# Refining an antibody Fv against UPF0102 protein PTH_1707

Target, PTH_1707 from *Pelotomaculum thermopropionicum*: MADARKLLGRMGEEAAARYLEKKGCRILSRNHCCRLGELDLVVSDGDVLVFVEVRARTGEEYGLAQESITGRKKSRLRLLAWQYLKEKGKTGSMCRFDVIAVLFDREGRVKRLEHFENAF

Starting Fv: VH: QVQLVQSGAEVKKPGSSVKVSCKASGGTFTYIDISWVRQAPGQGLEYLGWINTWNGDKKYNEKFKGRVTITADKSTSTAYMELSSLRSEDTAVYYCARDDLSYFFYTDFAYWGQGTMVTVSS VL: DVVMTQSPLSLPVTLGQPASISCRSSQSYDSSYGRIYLYWFQQRPGQSPRRLIYKVSNLDSGVPDRFSGSGSGTDFTLKISRVEAEDVGVYYCMQGTRAPFTFGQGTKLEIK

Predicted starting complex, target first:
Amino acid sequence: MADARKLLGRMGEEAAARYLEKKGCRILSRNHCCRLGELDLVVSDGDVLVFVEVRARTGEEYGLAQESITGRKKSRLRLLAWQYLKEKGKTGSMCRFDVIAVLFDREGRVKRLEHFENAF
Amino acid sequence: QVQLVQSGAEVKKPGSSVKVSCKASGGTFTYIDISWVRQAPGQGLEYLGWINTWNGDKKYNEKFKGRVTITADKSTSTAYMELSSLRSEDTAVYYCARDDLSYFFYTDFAYWGQGTMVTVSS
Amino acid sequence: DVVMTQSPLSLPVTLGQPASISCRSSQSYDSSYGRIYLYWFQQRPGQSPRRLIYKVSNLDSGVPDRFSGSGSGTDFTLKISRVEAEDVGVYYCMQGTRAPFTFGQGTKLEIK
């Protein structure tokens, strides 16, 4: 029970990663952690590095309408991305930030997936 | 039980187009991907592309970009593959297959249609 | 595009003997953080492909346990511990990790 949210997060990240691979992206990193927090997915889309925030929900038929990401969270994600770029020697790379929202049914099937490119 | 039922065989002239249908039944036609694969006589399998049946997201094999169009109609639980400017080398059996985004079920490419023979001859 | 190369392309086997089919990828998967979506399909004469193995080594429901899959990096293998008459057909590997997805050329298994 305490781990149900963690399982949902892993399910969402797996679905998002698979979706991005099928669209032709290459997965560079999953759950990149540092002192500032965690980047859910880092992928390449051709020459562009894409930092992907994944949001997963269960249950309700309705509910993939996006909550706005707070300015504070956007700022934190940008700092995490900058640290990633420095660690990988890619500070001159083109990049963007995407959001993928995933809704699962009670059986764990994807009911809905929405991909928001350049979400912030 | 999930089933994929395809439209019947077609004979076409060079330069025309063909549209093959793939109807899903026996399950939920929600966020699933339908993939298209072809097989020329005596040859191997060749992937064409996929479509998500809910939101219309799609990706084509670049080899066929410009000639292939993959669509879906969620109200009828049917996906379509259309190939234009047909040539004799497009003669093949065309298959649809289900490819799900799932953590637990691993049903990707587990369900295939029966195949649709498309013959291109003058 | 990722090229999948199967070996052998023709595989005559005596009933009851083992068989092994190799599938080599032009790109390595061991530097990937993703899953390896490597499939094996059986196609019997006149039929649609049938999934045998998904994600390298997972045996599909209803597939006899004499079938197994293994591999990593660039090299993947399908094995049949004892070939039976019903195993006649063409076997394909497919990589579904990097679009566009690609198949091996196929291996025709025959009873000699």

The site centers on a target helix bearing Glu14, Arg18, Tyr19, Lys22 and Lys23, beside a loop and strand running from Glu107 to Leu113. Antibody residues are marked HC (heavy chain) or LC (light chain), and unmarked residues belong to the target. Numbering is sequential along each chain. All structures and effects on binding are computed rather than measured.

## Variant 1

Owing to changes of LC aspartate 30 to leucine, glycine 96 to serine and phenylalanine 101 to tyrosine, the complex is predicted to weaken greatly. Originally, the LC Gly96 backbone hydrogen-bonds to Arg18 and LC Phe101 rests against Lys22. The variant has no reliable structure to reveal the cause, and the starting Fv remains the working design.

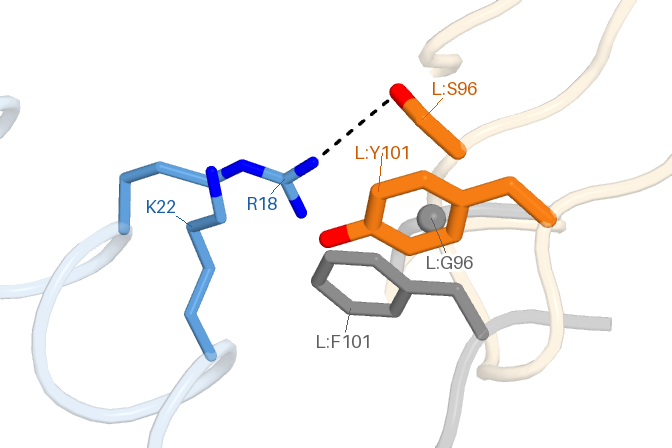
LC phenylalanine 101 to tyrosine and glycine 96 to serine near Arg18 and Lys22, with old side chains gray, new ones orange and target residues blue. Only one of the repeated predictions is pictured each time, with dashes for its possible hydrogen bonds; the description keeps to bonds found in a majority of the models.

## Variant 2

The predicted effect of HC aspartate 57 to tyrosine, with LC arginine 35 to threonine and phenylalanine 101 to leucine, is a large reduction in binding. The replaced residues hydrogen-bond to Tyr19, form a salt bridge with Glu14 and contact Lys22, respectively. Losing that polar pairing may matter, but the new binding arrangement is uncertain.

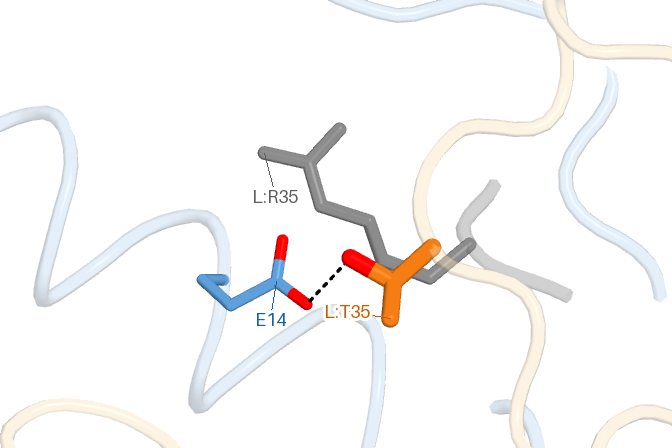
LC arginine 35 to threonine near Glu14.

## Variant 3

There is reason to expect that LC serine 31 to valine and arginine 98 to lysine make binding much weaker. LC Arg98 sits near the like-charged Arg26, whereas neither new residue holds a contact. Elsewhere, a backbone hydrogen bond to Val110 appears and HC Asn55 loses its bond to Leu113. This exchange hardly explains so large a drop.

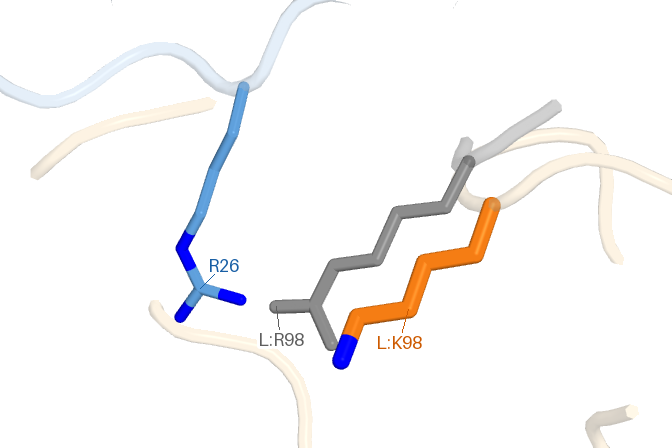
LC arginine 98 to lysine near Arg26.

## Variant 4

The sequence containing HC asparagine 55 to serine, aspartate 99 to tyrosine and tyrosine 103 to glutamine is predicted to bind more loosely. HC Tyr99 and HC Gln103 both reach Arg18. That apparently cannot repay the loss of HC Asp99's salt bridge to Lys22, HC Asn55's bond to Leu113 and HC Tyr103's contacts with Met11 and Glu14.

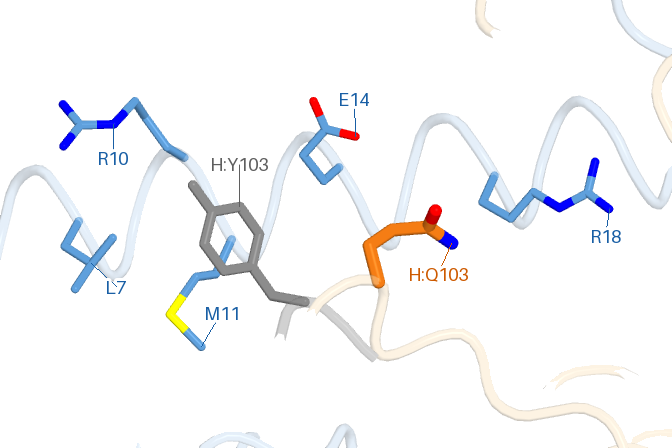
HC tyrosine 103 to glutamine near Met11, Glu14 and Arg18.

## Variant 5

HC aspartate 99 to serine and tyrosine 103 to phenylalanine, with LC tyrosine 33 to phenylalanine, give what is expected to be a poorer binder. HC Phe103 keeps Met11, and LC Phe33 still lies along Leu28 to Arg30. The cost may therefore be polar: a salt bridge to Lys22 and a hydrogen bond to Arg30 disappear.

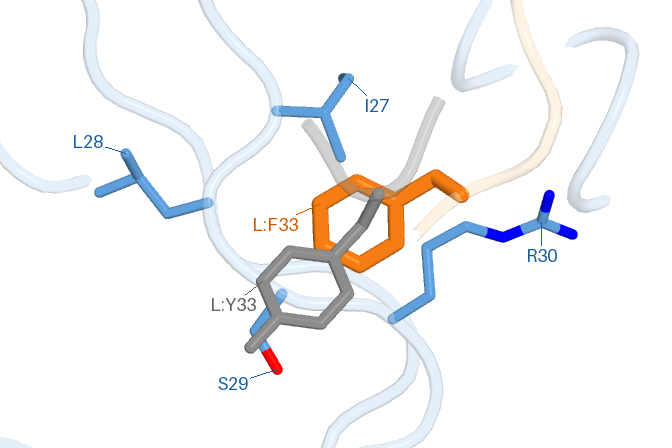
LC tyrosine 33 to phenylalanine beside Ile27 through Arg30.

## Variant 6

Under evaluation are LC tyrosine 33 to arginine, alanine 99 to glycine and phenylalanine 101 to tyrosine, and the result is a far looser predicted binder. Arginine replaces a ring lying against Arg30, so charge repulsion is plausible, though no dependable model of the complex confirms it.

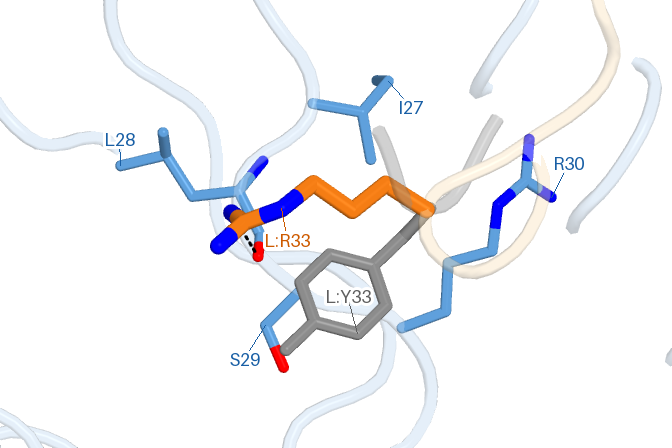
LC tyrosine 33 to arginine beside Ile27 through Arg30.

## Variant 7

Owing to HC phenylalanine 104 to glycine and tyrosine 106 to tryptophan, the modelled complex weakens sharply. HC Trp106 reaches Arg18 and Tyr19, where tyrosine had no lasting contact, and HC Gly104 bonds to the Gly108 backbone. However, Met11 loses the rings of both HC Phe104 and HC Tyr103, which may outweigh those gains. The working design is still the starting Fv.

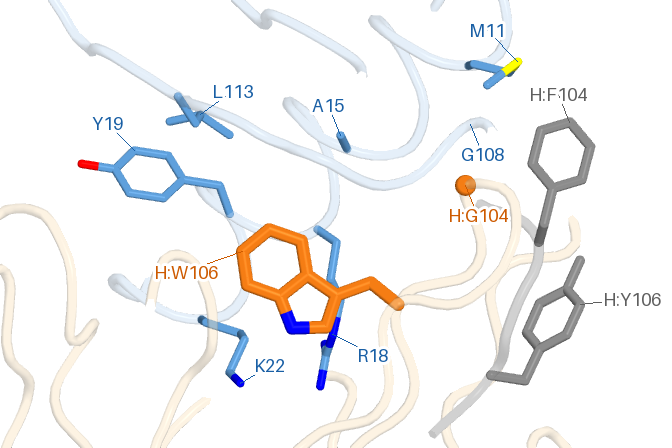
HC tyrosine 106 to tryptophan and phenylalanine 104 to glycine near Met11, Arg18 and Tyr19, with the old binder overlaid on the new pose.

## Variant 8

The computed effect of HC phenylalanine 29 to serine and leucine 101 to threonine on binding is an improvement. Both new residues only graze the target around Val110, and HC Leu101's packing against Arg18 and Val110 is lost. The smaller side chains may let their loops settle differently, since HC Thr28 now hydrogen-bonds to Arg109 and HC Tyr103 pairs backbones with Gly108. This becomes the working design.

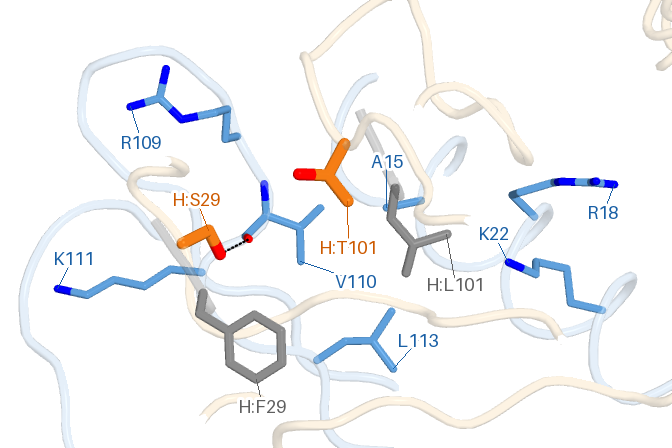
HC leucine 101 to threonine and phenylalanine 29 to serine near Arg18, Arg109 and Val110.

## Variant 9

There is reason to expect that HC threonine 101 to valine and aspartate 108 to glutamate leave binding about the same. Valine, similar in size to threonine, also just brushes Arg109 and Val110, while glutamate preserves aspartate's salt bridges to Arg18 and Lys22. The pair is not adopted.

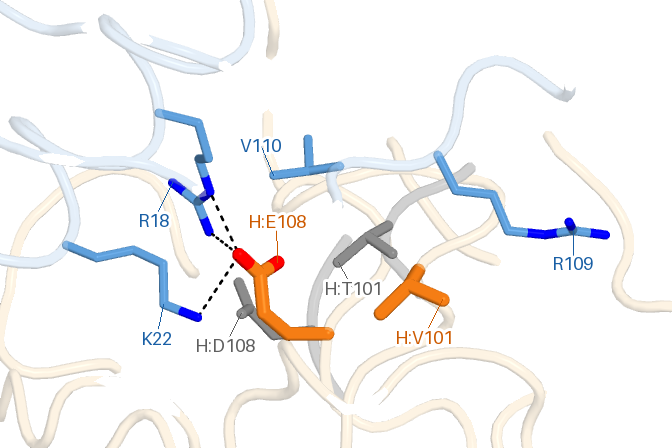
HC aspartate 108 to glutamate and threonine 101 to valine near Arg18, Lys22 and Val110.

## Variant 10

The sequence containing HC phenylalanine 104 to glycine and tyrosine 106 to tryptophan, plus LC phenylalanine 101 to tyrosine, is predicted to bind more tightly. HC Trp106 extends tyrosine's Arg18 contact to Ala15, Tyr19 and Leu113. HC Gly104 bonds to the Gly108 backbone, while LC Tyr101 eases off Lys22. All three changes are kept.

Compare variant 7: here HC Phe104 only skims Leu7 beforehand, so removing its ring may cost less, although the LC change could also contribute.

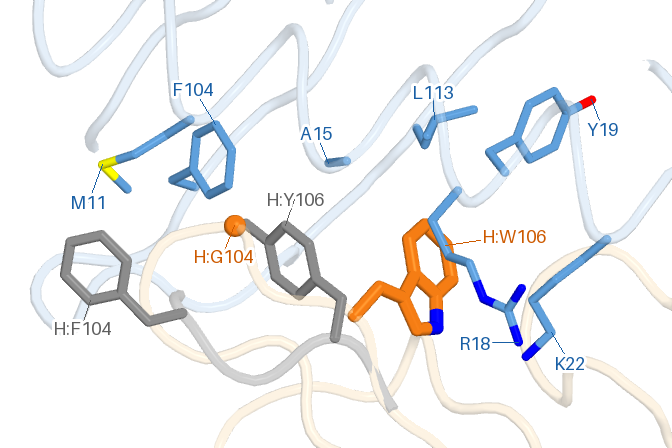
HC tyrosine 106 to tryptophan and phenylalanine 104 to glycine near Ala15, Arg18, Tyr19 and Leu113.

## Variant 11

HC aspartate 108 to glutamate, with LC tyrosine 33 to serine and alanine 99 to histidine, gives what is expected to be a better binder. The longer acid keeps both salt bridges and adds packing against Lys22. LC Ser33 gives up the contacts with Ile27 through Ser29, and LC His99 makes no lasting contact. Elsewhere, LC Arg35 reaches Ile27 and HC Gly104 bonds to the Ala15 backbone. No single change can be credited, and all three join the working design.

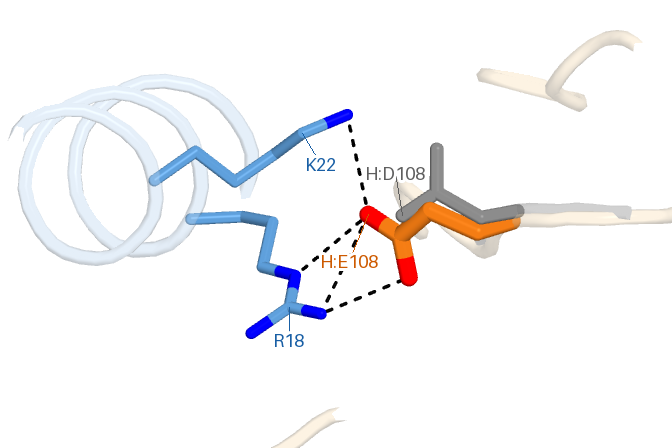
HC aspartate 108 to glutamate near Arg18 and Lys22.

## Variant 12

Under evaluation are HC aspartate 33 to glycine and aspartate 57 to glutamate, with LC tyrosine 37 to glutamate, and predicted binding is far looser. In the working design, these aspartates pair with Lys22 and Lys23, and the tyrosine lies against Arg18. Disturbing those contacts may be responsible, but the variant cannot be placed reliably.

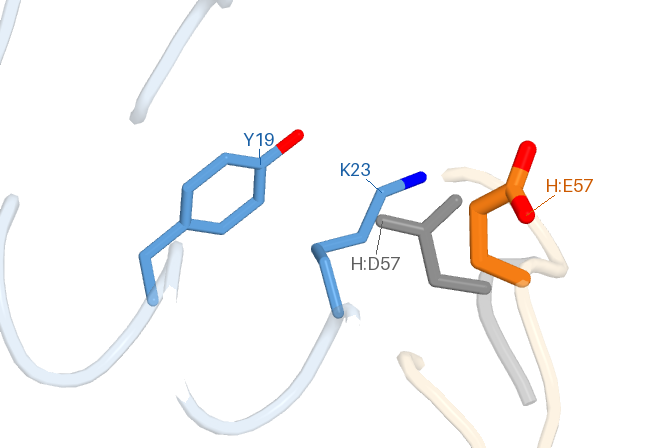
HC aspartate 57 to glutamate near Tyr19 and Lys23, with the variant overlaid on the earlier pose.

## Variant 13

Owing to HC serine 29 to histidine, tyrosine 31 to phenylalanine and aspartate 99 to tyrosine, the complex is expected to weaken greatly. HC Ser29 hydrogen-bonds to the Val110 backbone, and HC Tyr31 covers Val110 through Leu113. Added bulk might spoil this fit, though no trustworthy structure emerges.

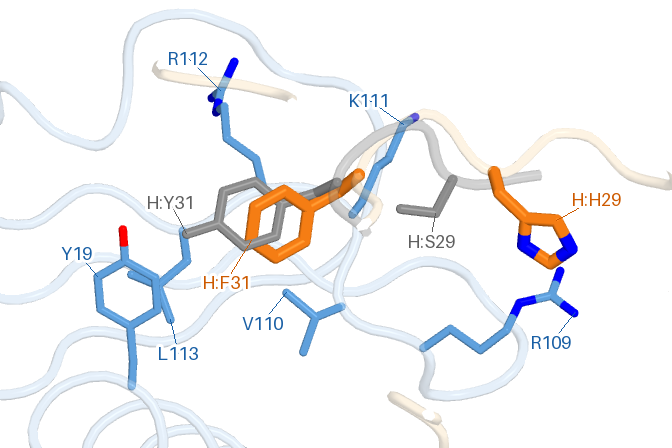
HC tyrosine 31 to phenylalanine and serine 29 to histidine beside Arg109 through Leu113.

## Variant 14

The predicted effect of HC threonine 101 to leucine, phenylalanine 105 to asparagine and glutamate 108 to glutamine is a reduction in binding. HC Leu101 still holds Val110, but HC Asn105 loses the ring's contact with Glu14. Neutral HC Gln108 trades two salt bridges for a hydrogen bond to Arg18, a plausible cost even though HC Asp99 picks up Lys22.

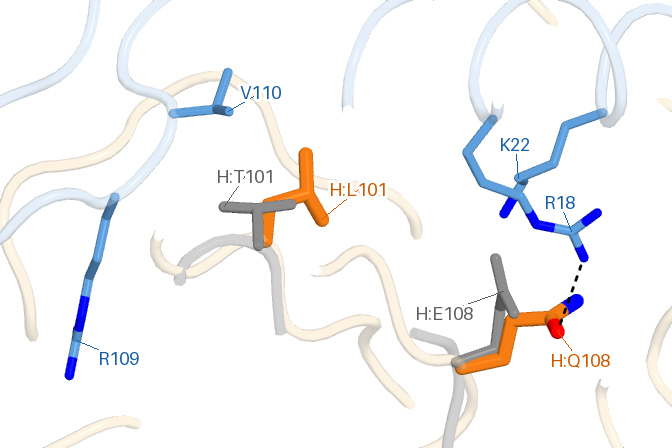
HC threonine 101 to leucine and glutamate 108 to glutamine near Arg18, Lys22 and Val110.

## What this target wants

Variant 11, which includes the changes from variants 8 and 10, is the best design and is predicted to bind far better than the start.

Its sequence: VH: QVQLVQSGAEVKKPGSSVKVSCKASGGTSTYIDISWVRQAPGQGLEYLGWINTWNGDKKYNEKFKGRVTITADKSTSTAYMELSSLRSEDTAVYYCARDDTSYGFWTEFAYWGQGTMVTVSS VL: DVVMTQSPLSLPVTLGQPASISCRSSQSYDSSSGRIYLYWFQQRPGQSPRRLIYKVSNLDSGVPDRFSGSGSGTDFTLKISRVEAEDVGVYYCMQGTRHPYTFGQGTKLEIK

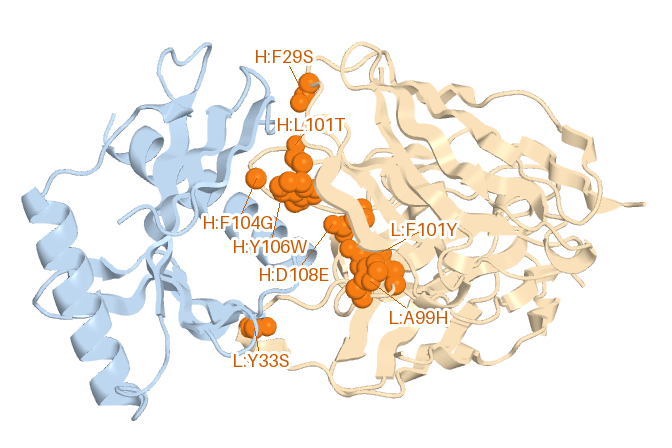
The final complex, with the target pale blue, the binder pale orange and changed side chains as orange spheres.

The predictions favor acids facing the helix's basic residues: HC Glu108 at Arg18 and Lys22, HC Asp33 at Lys22 and HC Asp57 at Lys23. In return, LC Arg35 and LC Lys55 offer positive charge to Glu14. Aromatic rings supply packing, with HC Trp106 between the helix and Leu113, HC Tyr31 along the strand, HC Tyr103 on Met11 and LC Tyr37 on Arg18. Small residues at HC 29, 101 and 104 accompany hydrogen bonds to the target's backbone.

Because the changes come in groups, each preference is an inference. The predictions argue against stripping charges from salt bridges, uncovering Met11, or assuming that a change behaves alike in every background.